Nanobody variants against a Blastopirellula marina PDZ domain-containing protein

The target is a PDZ domain-containing protein from Blastopirellula marina, possibly a single domain of it: MTSWDLSRQVFGGMRLKDLEPQQRKDLGLSDDQLGLAVRHVGKYGDHAVAQKAGVQVGDVITSIAGIEDNVNESNLLARLANETKRGQEVEVTLLRNGKTQRTNFRLQ

The starting nanobody, numbered sequentially rather than by an antibody scheme: QVQLQESGGGLVQAGGSLRLSCAASGNVSSIVVMGWYRQAPGKEREFVAGIIEENTRYADSVKGRFTISRDNAKNTVYLQMNSLKPEDTAVYYCAALTWPDYDYYWGQGTQVTVSS

This is the structural model for those sequences.
């Protein structure tokens, strides 16, 4: 299974990147808060779920499926794979230009 | 690409005030955060103040004395420094954090010297 298929299954087709501690501080994130930047959003088919929900490259994910603690991208994938099911509706909270936005999408 | 140009540094007596300016040019629409850092001799560069939209943040050591503000029409941020202390002596750097990769851009720095 490729990272591409994992992104489809648990991230709605988005790929995330870790932020450095100083980047997190400058963005107003607390040390304990989830903060992963969207580096890619899928455009086609089942890979476009996050895009259709309005997620954009550069957004900072601060909550997904109730997970709000400061974990890296790999650990977030593992937790979502263990804690969510195919077809589940998940809520996403994100930071864009200093403003919080909320959306949801269905896991494929 | 973003270029940052600081101005306003100088020599001032303790208790005095200075106002720093940082003008941004180039791809200014990519800027998410603008802010000020400072570096004293023999020390690491440290955060002073930052601004995202209307939201401001300050290091504890300057809170209540320094004010960051922004003029979007001029793509310029300001640092008003009041009640200056000798410990505020440093080179002050403007910084920009840019979307989408959150890369940093830095100005050349401006010297602030506070005499007792």
């Amino acid at each position: 299974m490729t990272s591409w298929d994992l992104s489809r299954q648990v991230f709605g087709g988005m790929r995330l990147k870790d932020l450095e501690p100083q980047q997190r501080k400058d963005l107003g994130l607390s040390d304990d808060q989830l903060g992963l930047a969207v580096r890619h959003v899928g455009k086609y088919g089942d890979h476009a779920v996050a895009q259709k929900a309005g997620v954009q490259v550069g957004d900072v994910i601060t909550s997904i499926a109730g997970i709000e603690d400061n974990v890296n991208e790999s650990n977030l994938l593992a937790r979502l794979a263990n804690e969510t099911k195919r077809g589940q509706e998940v809520e996403v909270t994100l930071l864009r230009n200093g403003k919080t936005q909320r959306t949801n999408f269905r896991l494929q | 690409q973003v270029q940052l140009q600081e101005s306003g540094g100088g020599l001032v007596q303790a208790g005095g005030s200075l106002r720093l300016s940082c003008a941004a040019s180039g791809n200014v629409s990519s800027i998410v955060v603008m802010g000020w850092y400072r570096q004293a001799p023999g020390k690491e560069r440290e955060f002073v103040a930052g601004i995202i939209e209307e939201n401001t943040r300050y290091a504890d050591s300057v809170k209540g004395r320094f004010t960051i503000s922004r003029d979007n029409a001029k793509n310029t941020v300001y640092l008003q420094m009041n009640s200056l202390k000798p410990e505020d002596t440093a080179v002050y750097y403007c910084a920009a954090l840019t979307w989408p990769d959150y890369d940093y851009y830095w100005g050349q720095g401006t010297q602030v010297t506070v005499s007792s």

All structures and binding outcomes here are computed predictions, not laboratory measurements.

1. Does the R57→T/Y102→L/D103→P variant show enhanced affinity over the starting nanobody, the initial baseline? No, predicted affinity is sharply diminished, and the complex cannot be modelled reliably. In the baseline, R57 of CDR2 forms a salt bridge with the target's D26. Y102 of CDR3 rests among the target's L19, L27, A37, G58 and V60, while its neighbour D103 makes no lasting contact. Lost charge, altered packing or a proline-stiffened loop could each be responsible.

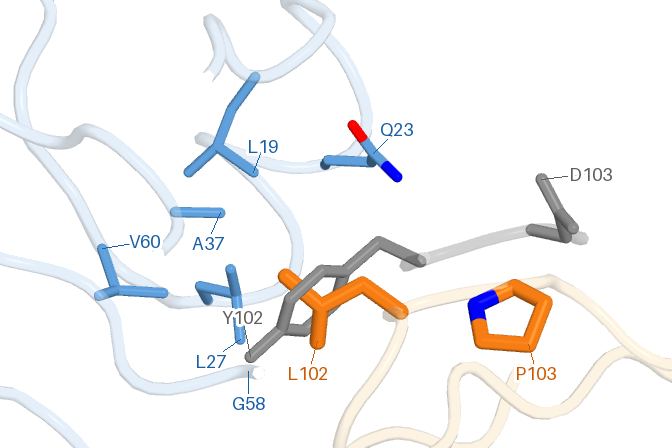
Y102→L/D103→P near the target's L19, Q23, L27, A37, G58 and V60, with old side chains gray, new ones orange and target residues blue. The close-ups each come from a single predicted structure, whose polar contacts are dashed; the text counts only contacts that most of the models share.

2. Which direction does affinity move with V33→R/E53→N/Y104→N? Steeply downward in the prediction, with no dependable binding mode. In the baseline, V33 of CDR1 lies against the target's D26, and E53 of CDR2 grazes the target's N97. Y104 of CDR3 leans on the target's helix and hydrogen-bonds to D26 and the Q22 backbone. Arginine may crowd this site and asparagine may fall short of it, but their effects cannot be separated.

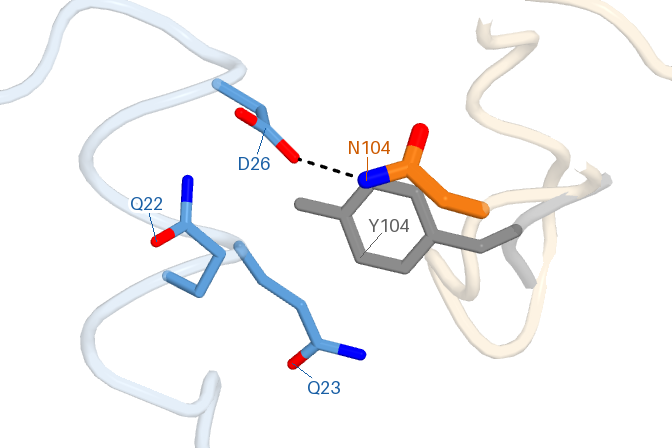
Y104→N beside the target's Q22, Q23 and D26.

3. Is Y104→F likely to improve, impair or maintain binding? It likely impairs binding severely, leaving no trustworthy model of the complex. Phenylalanine keeps the ring that lay against the target's Q23 and D26, but lacks the hydroxyl. This suggests that the polar helix needs a hydrogen-bonding partner here, and that a ring alone is not enough.

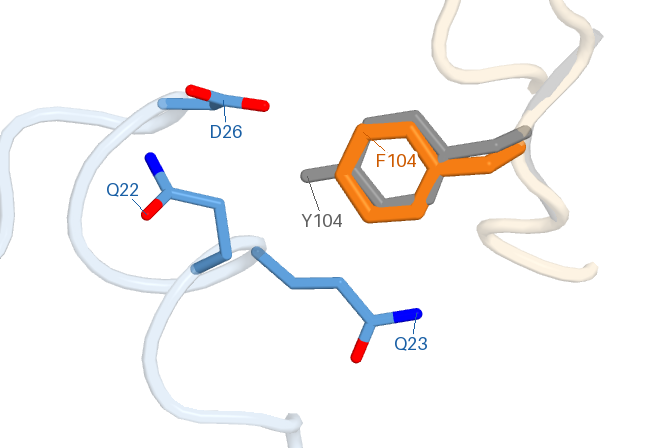
Y104→F with the target's Q22, Q23 and D26.

4. Does E53→Q give enhanced affinity over the baseline? Yes, predicted affinity is enhanced. The glutamate only brushed N97 in a target loop, whereas the glutamine hydrogen-bonds to that residue's backbone. An amide can donate a hydrogen bond, which a charged carboxylate cannot, and that plausibly accounts for the gain. This variant becomes the baseline.

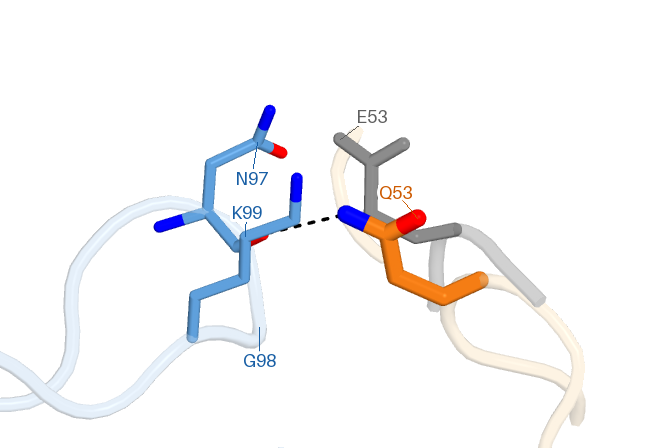
E53→Q next to the target's N97, G98 and K99.

5. Which way does affinity move with Y102→Q? Nowhere; the computed affinity stays about level. Glutamine gives up the ring's packing against the target's L27, A37, G58 and V60. However, it still touches L19, preserves the hydrogen bonds to Q23 and the G58 backbone, and adds one to K17. Elsewhere, the binder's W99 loses touch with the target's R96. Polar bonding seems to offset the lost packing, and the baseline keeps Y102.

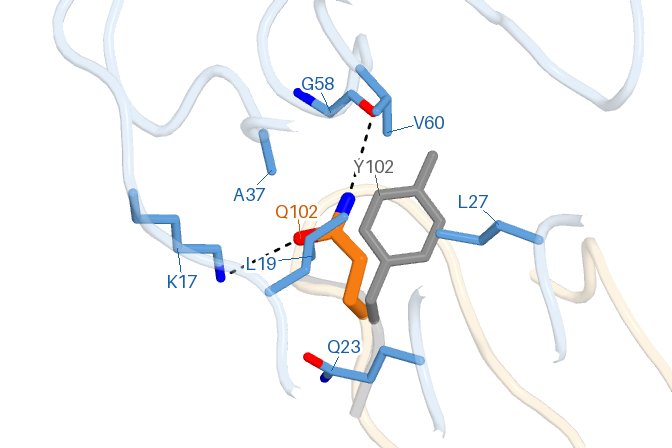
Y102→Q among the target's K17, L19, Q23, L27, A37, G58 and V60.

6. Would V32→H/L97→R/W99→Q improve, impair or maintain binding? It likely impairs binding badly, and no convincing complex emerges. In the baseline's CDR3, L97 sits against the target's Q23 and L27, and W99 covers the target's G58, D59 and R96. V32 of CDR1 only skims the target's L27 and N97. Making all three positions polar probably spoils a hydrophobic surface, though no single mutation can be blamed.

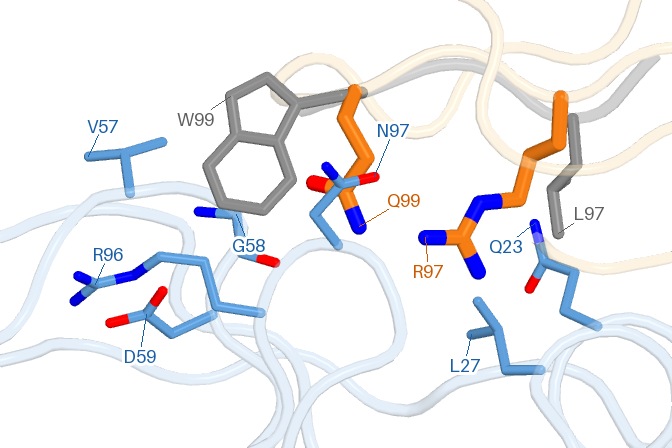
L97→R/W99→Q, laid onto the earlier design's pose, with the target's Q23, L27, V57, G58, D59, R96 and N97.

7. Does the R57→W variant show enhanced affinity? No, predicted affinity is greatly diminished, and the nanobody's placement becomes uncertain. The arginine lies along the target's helix, hydrogen-bonding to the K25 backbone and pairing with the negative charge of D26. Tryptophan is bulky and uncharged and cannot form that salt bridge, which is a likely reason for the loss.

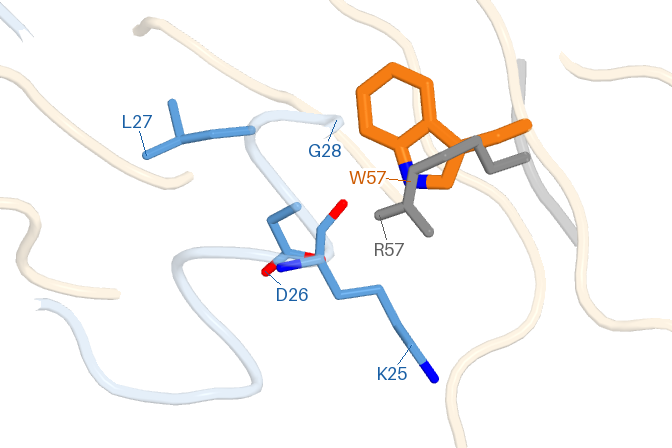
R57→W by the target's K25, D26, L27 and G28.

8. Where does affinity go with D101→Y? Upward, according to the prediction. The backbone of this CDR3 aspartate hydrogen-bonded to the target's K17. Tyrosine loses that bond and only brushes the target's Q23, R39 and V57, while the binder's L97 slips off Q23. These contacts do not explain the gain. The mutation joins E53→Q in the baseline.

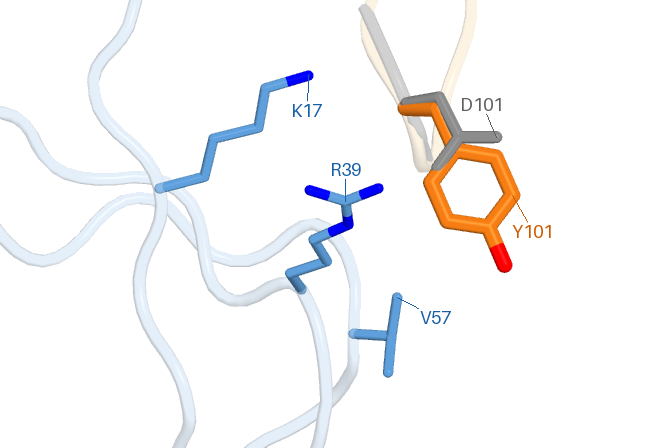
D101→Y near the target's K17, R39 and V57.

9. Is V33→A expected to improve, impair or maintain binding? It likely maintains binding. Valine pressed against the target's D26, which the smaller alanine scarcely reaches. The binder's R57 also loses its packing against D26, but I52 gains contact with the target's L27, and Q53 with the target's G98. The changes appear to balance, and the baseline retains V33.

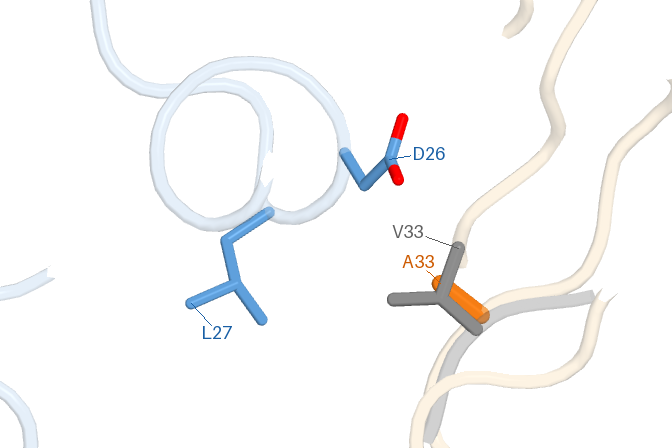
V33→A alongside the target's D26 and L27.

10. Does N55→T enhance affinity over the baseline? No, predicted affinity is comparable. Neither asparagine nor threonine makes a persistent contact with the target from this CDR2 position, so a neutral result is unsurprising. The binder's R57 loses its packing against the target's D26 at no evident cost. The baseline is unchanged.

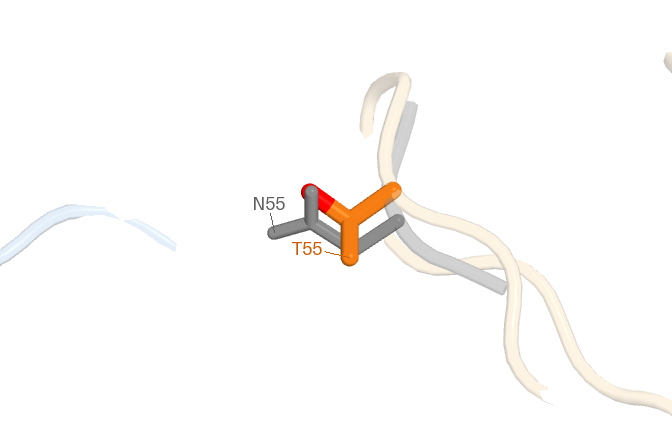
N55→T, with no target residue close enough to be drawn.

11. Which direction does affinity take with R57→L/P100→L/Y102→Q? Far downward in the prediction, with no credible bound arrangement. Leucine at 57 cannot form the salt bridge to the target's D26. Leucine at 100 replaces a CDR3 proline that rests on the target's V57. Since Y102→Q was tolerated alone on an earlier baseline, suspicion falls on the leucines, although the combination itself may matter.

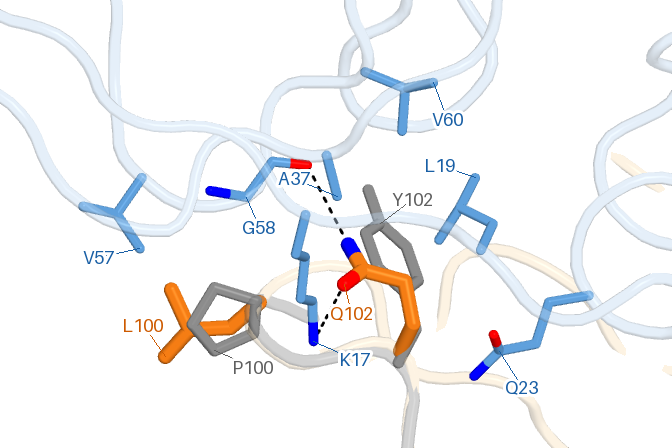
P100→L/Y102→Q with the target's K17, L19, Q23, A37, V57, G58 and V60.

12. Should Y104→N on its own improve, impair or maintain binding? It likely impairs binding. Asparagine hydrogen-bonds to the target's Q22, but loses the tyrosine's bond to D26 and its packing along the helix. The binder's Q53 and W99 also let go of the target's N97 and V57, respectively. New contacts from the binder's I52, R57 and L97 do not make up the difference. A short polar side chain seems only a partial substitute, so Y104 stays.

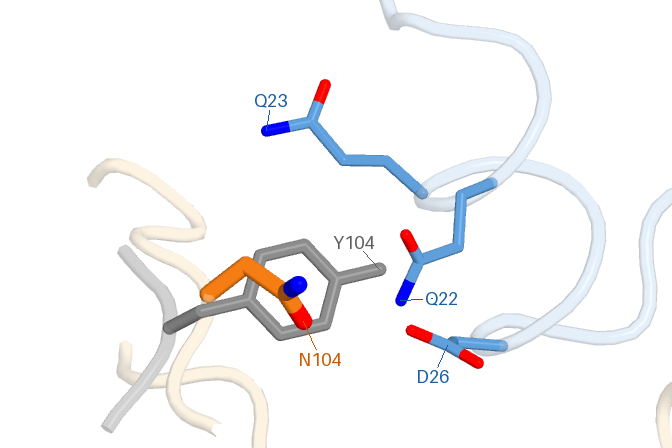
Y104→N facing the target's Q22, Q23 and D26.

13. Does the Y102→D variant show enhanced affinity? No, predicted affinity is drastically diminished, and the complex is no longer modelled with confidence. The tyrosine nestles against the target's L27, A37, G58 and V60 and hydrogen-bonds to the G58 backbone. Glutamine was accepted here, so losing the ring is probably not the whole cause. Aspartate is shorter, cannot donate a side-chain hydrogen bond, and would bring a charge into a largely nonpolar pocket.

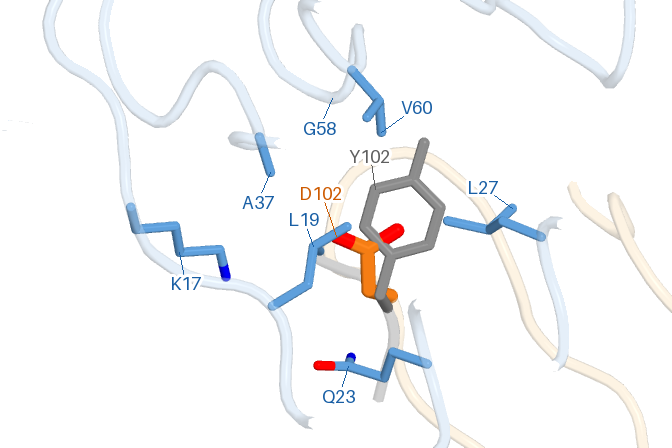
Y102→D amid the target's K17, L19, Q23, L27, A37, G58 and V60.

14. How does affinity move with I52→L/Y101→F/Y104→F? Sharply downward, as computed. L52 in CDR2 keeps contact with the target's G98 and adds L27, and F101 settles against the target's R39. F104 lies along the target's Q22, Q23 and D26, but without the tyrosine's hydrogen bonds. Y104→F was very damaging alone on the starting design, which makes it the leading suspect despite the added packing.

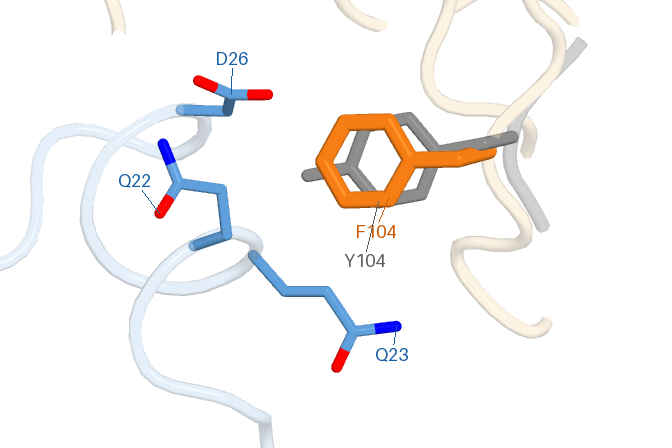
Y104→F against the target's Q22, Q23 and D26.

15. Is Y104→H likely to improve, impair or maintain binding? It likely impairs binding. Histidine lies against the target's helix and still hydrogen-bonds to D26, but misses the Q22 backbone. Neighbouring contacts rearrange, and the binder's Q53 loses its bond to the target's N97. Like asparagine, histidine keeps some hydrogen bonding and costs less than phenylalanine did, which suggests that tyrosine's polarity and reach both count. The baseline stands.

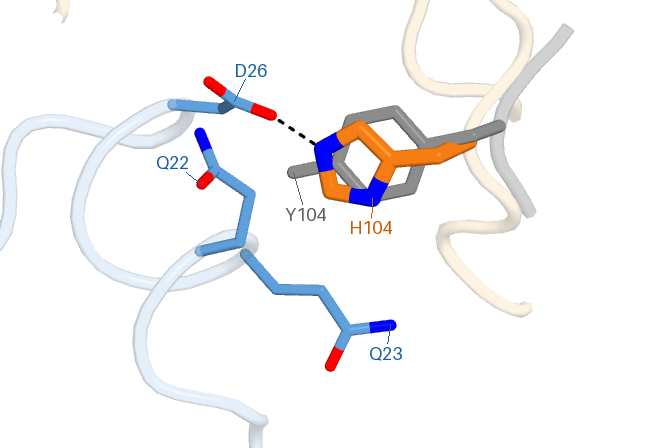
Y104→H close to the target's Q22, Q23 and D26.

16. Does P100→G enhance affinity over the baseline? No, predicted affinity is heavily diminished. The proline ring sits against the target's V57, whereas glycine has no side chain and only grazes the target's G58. Beyond that lost hydrophobic contact, the most flexible residue replaces the most constrained, which may loosen CDR3 and make it costlier to hold in its bound shape.

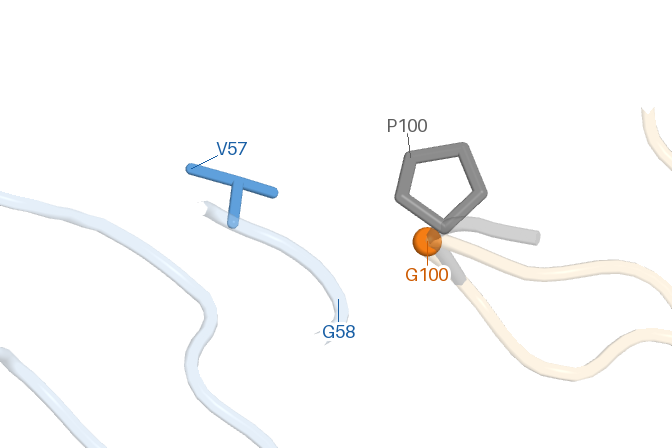
P100→G beside the target's V57 and G58.

17. Which way does affinity move with V33→A/I52→L/N55→T? Upward, by prediction. L52 lies against the target's L27, where the isoleucine touched G98. A33 only skims the target's D26, and T55 stays clear of the interface. The binder's R57 and W99 lose packing against the target's D26 and V57, respectively. V33→A and N55→T were each neutral alone, so the leucine pairing may help, but I52→L is never tested alone and the gain belongs to the set. All three mutations are carried forward.

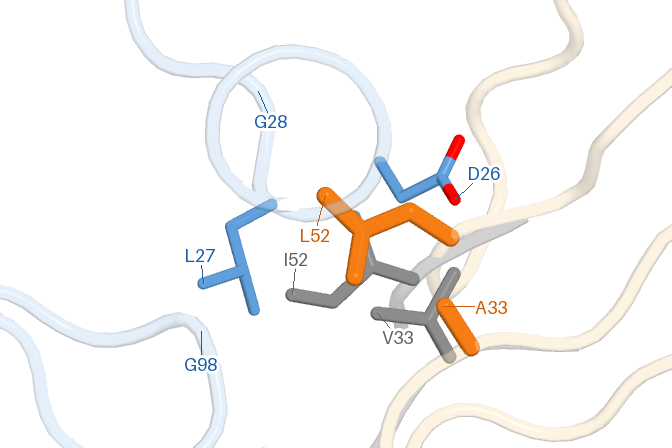
V33→A/I52→L with the target's D26, L27, G28 and G98.

The best design overall carries V33→A/I52→L/E53→Q/N55→T/D101→Y. It is predicted to bind far better than the starting nanobody, and its interface is modelled with confidence. Its sequence is: QVQLQESGGGLVQAGGSLRLSCAASGNVSSIVAMGWYRQAPGKEREFVAGILQETTRYADSVKGRFTISRDNAKNTVYLQMNSLKPEDTAVYYCAALTWPYYDYYWGQGTQVTVSS

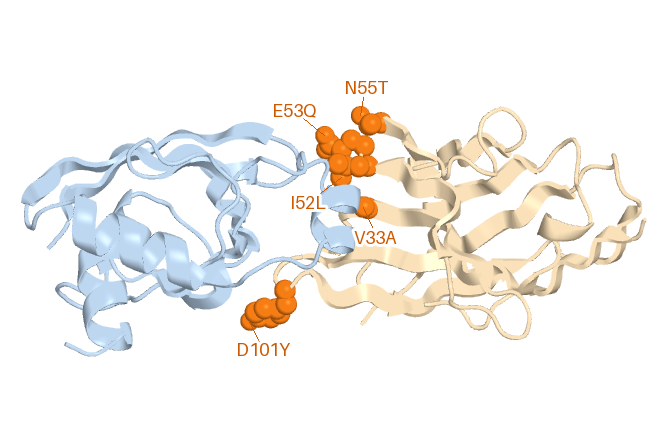
The whole final complex, with the target pale blue, the binder pale orange and the side chains that differ from the start shown as orange spheres.

What does this target want from a binder? The predictions favor polar partners for its helix, especially at D26. On the binder, these are a positively charged arginine at 57 and a tyrosine at 104. The framework's Y37, which is never varied, also hydrogen-bonds to the target's Q22 and D26.

Next to this polar site, the predictions favor hydrophobic cover. The binder's L52 and L97 meet the target's L27, W99 lies over the target's G58, and P100 rests on the target's V57. Of these, only the proline is tested alone. The binder's Y102 fills the pocket lined by the target's L19, L27, A37, G58 and V60, where a neutral, hydrogen-bonding glutamine can also serve.

At the edges, the models prefer glutamine at binder position 53, reaching the target's N97 backbone, and tyrosine over aspartate at 101. Binder positions 33 and 55 accept alanine and threonine, respectively. The changes to avoid, as predicted, are replacing Y104 (above all with a ring that cannot hydrogen-bond), giving up R57, putting aspartate at 102 and trading P100 for glycine.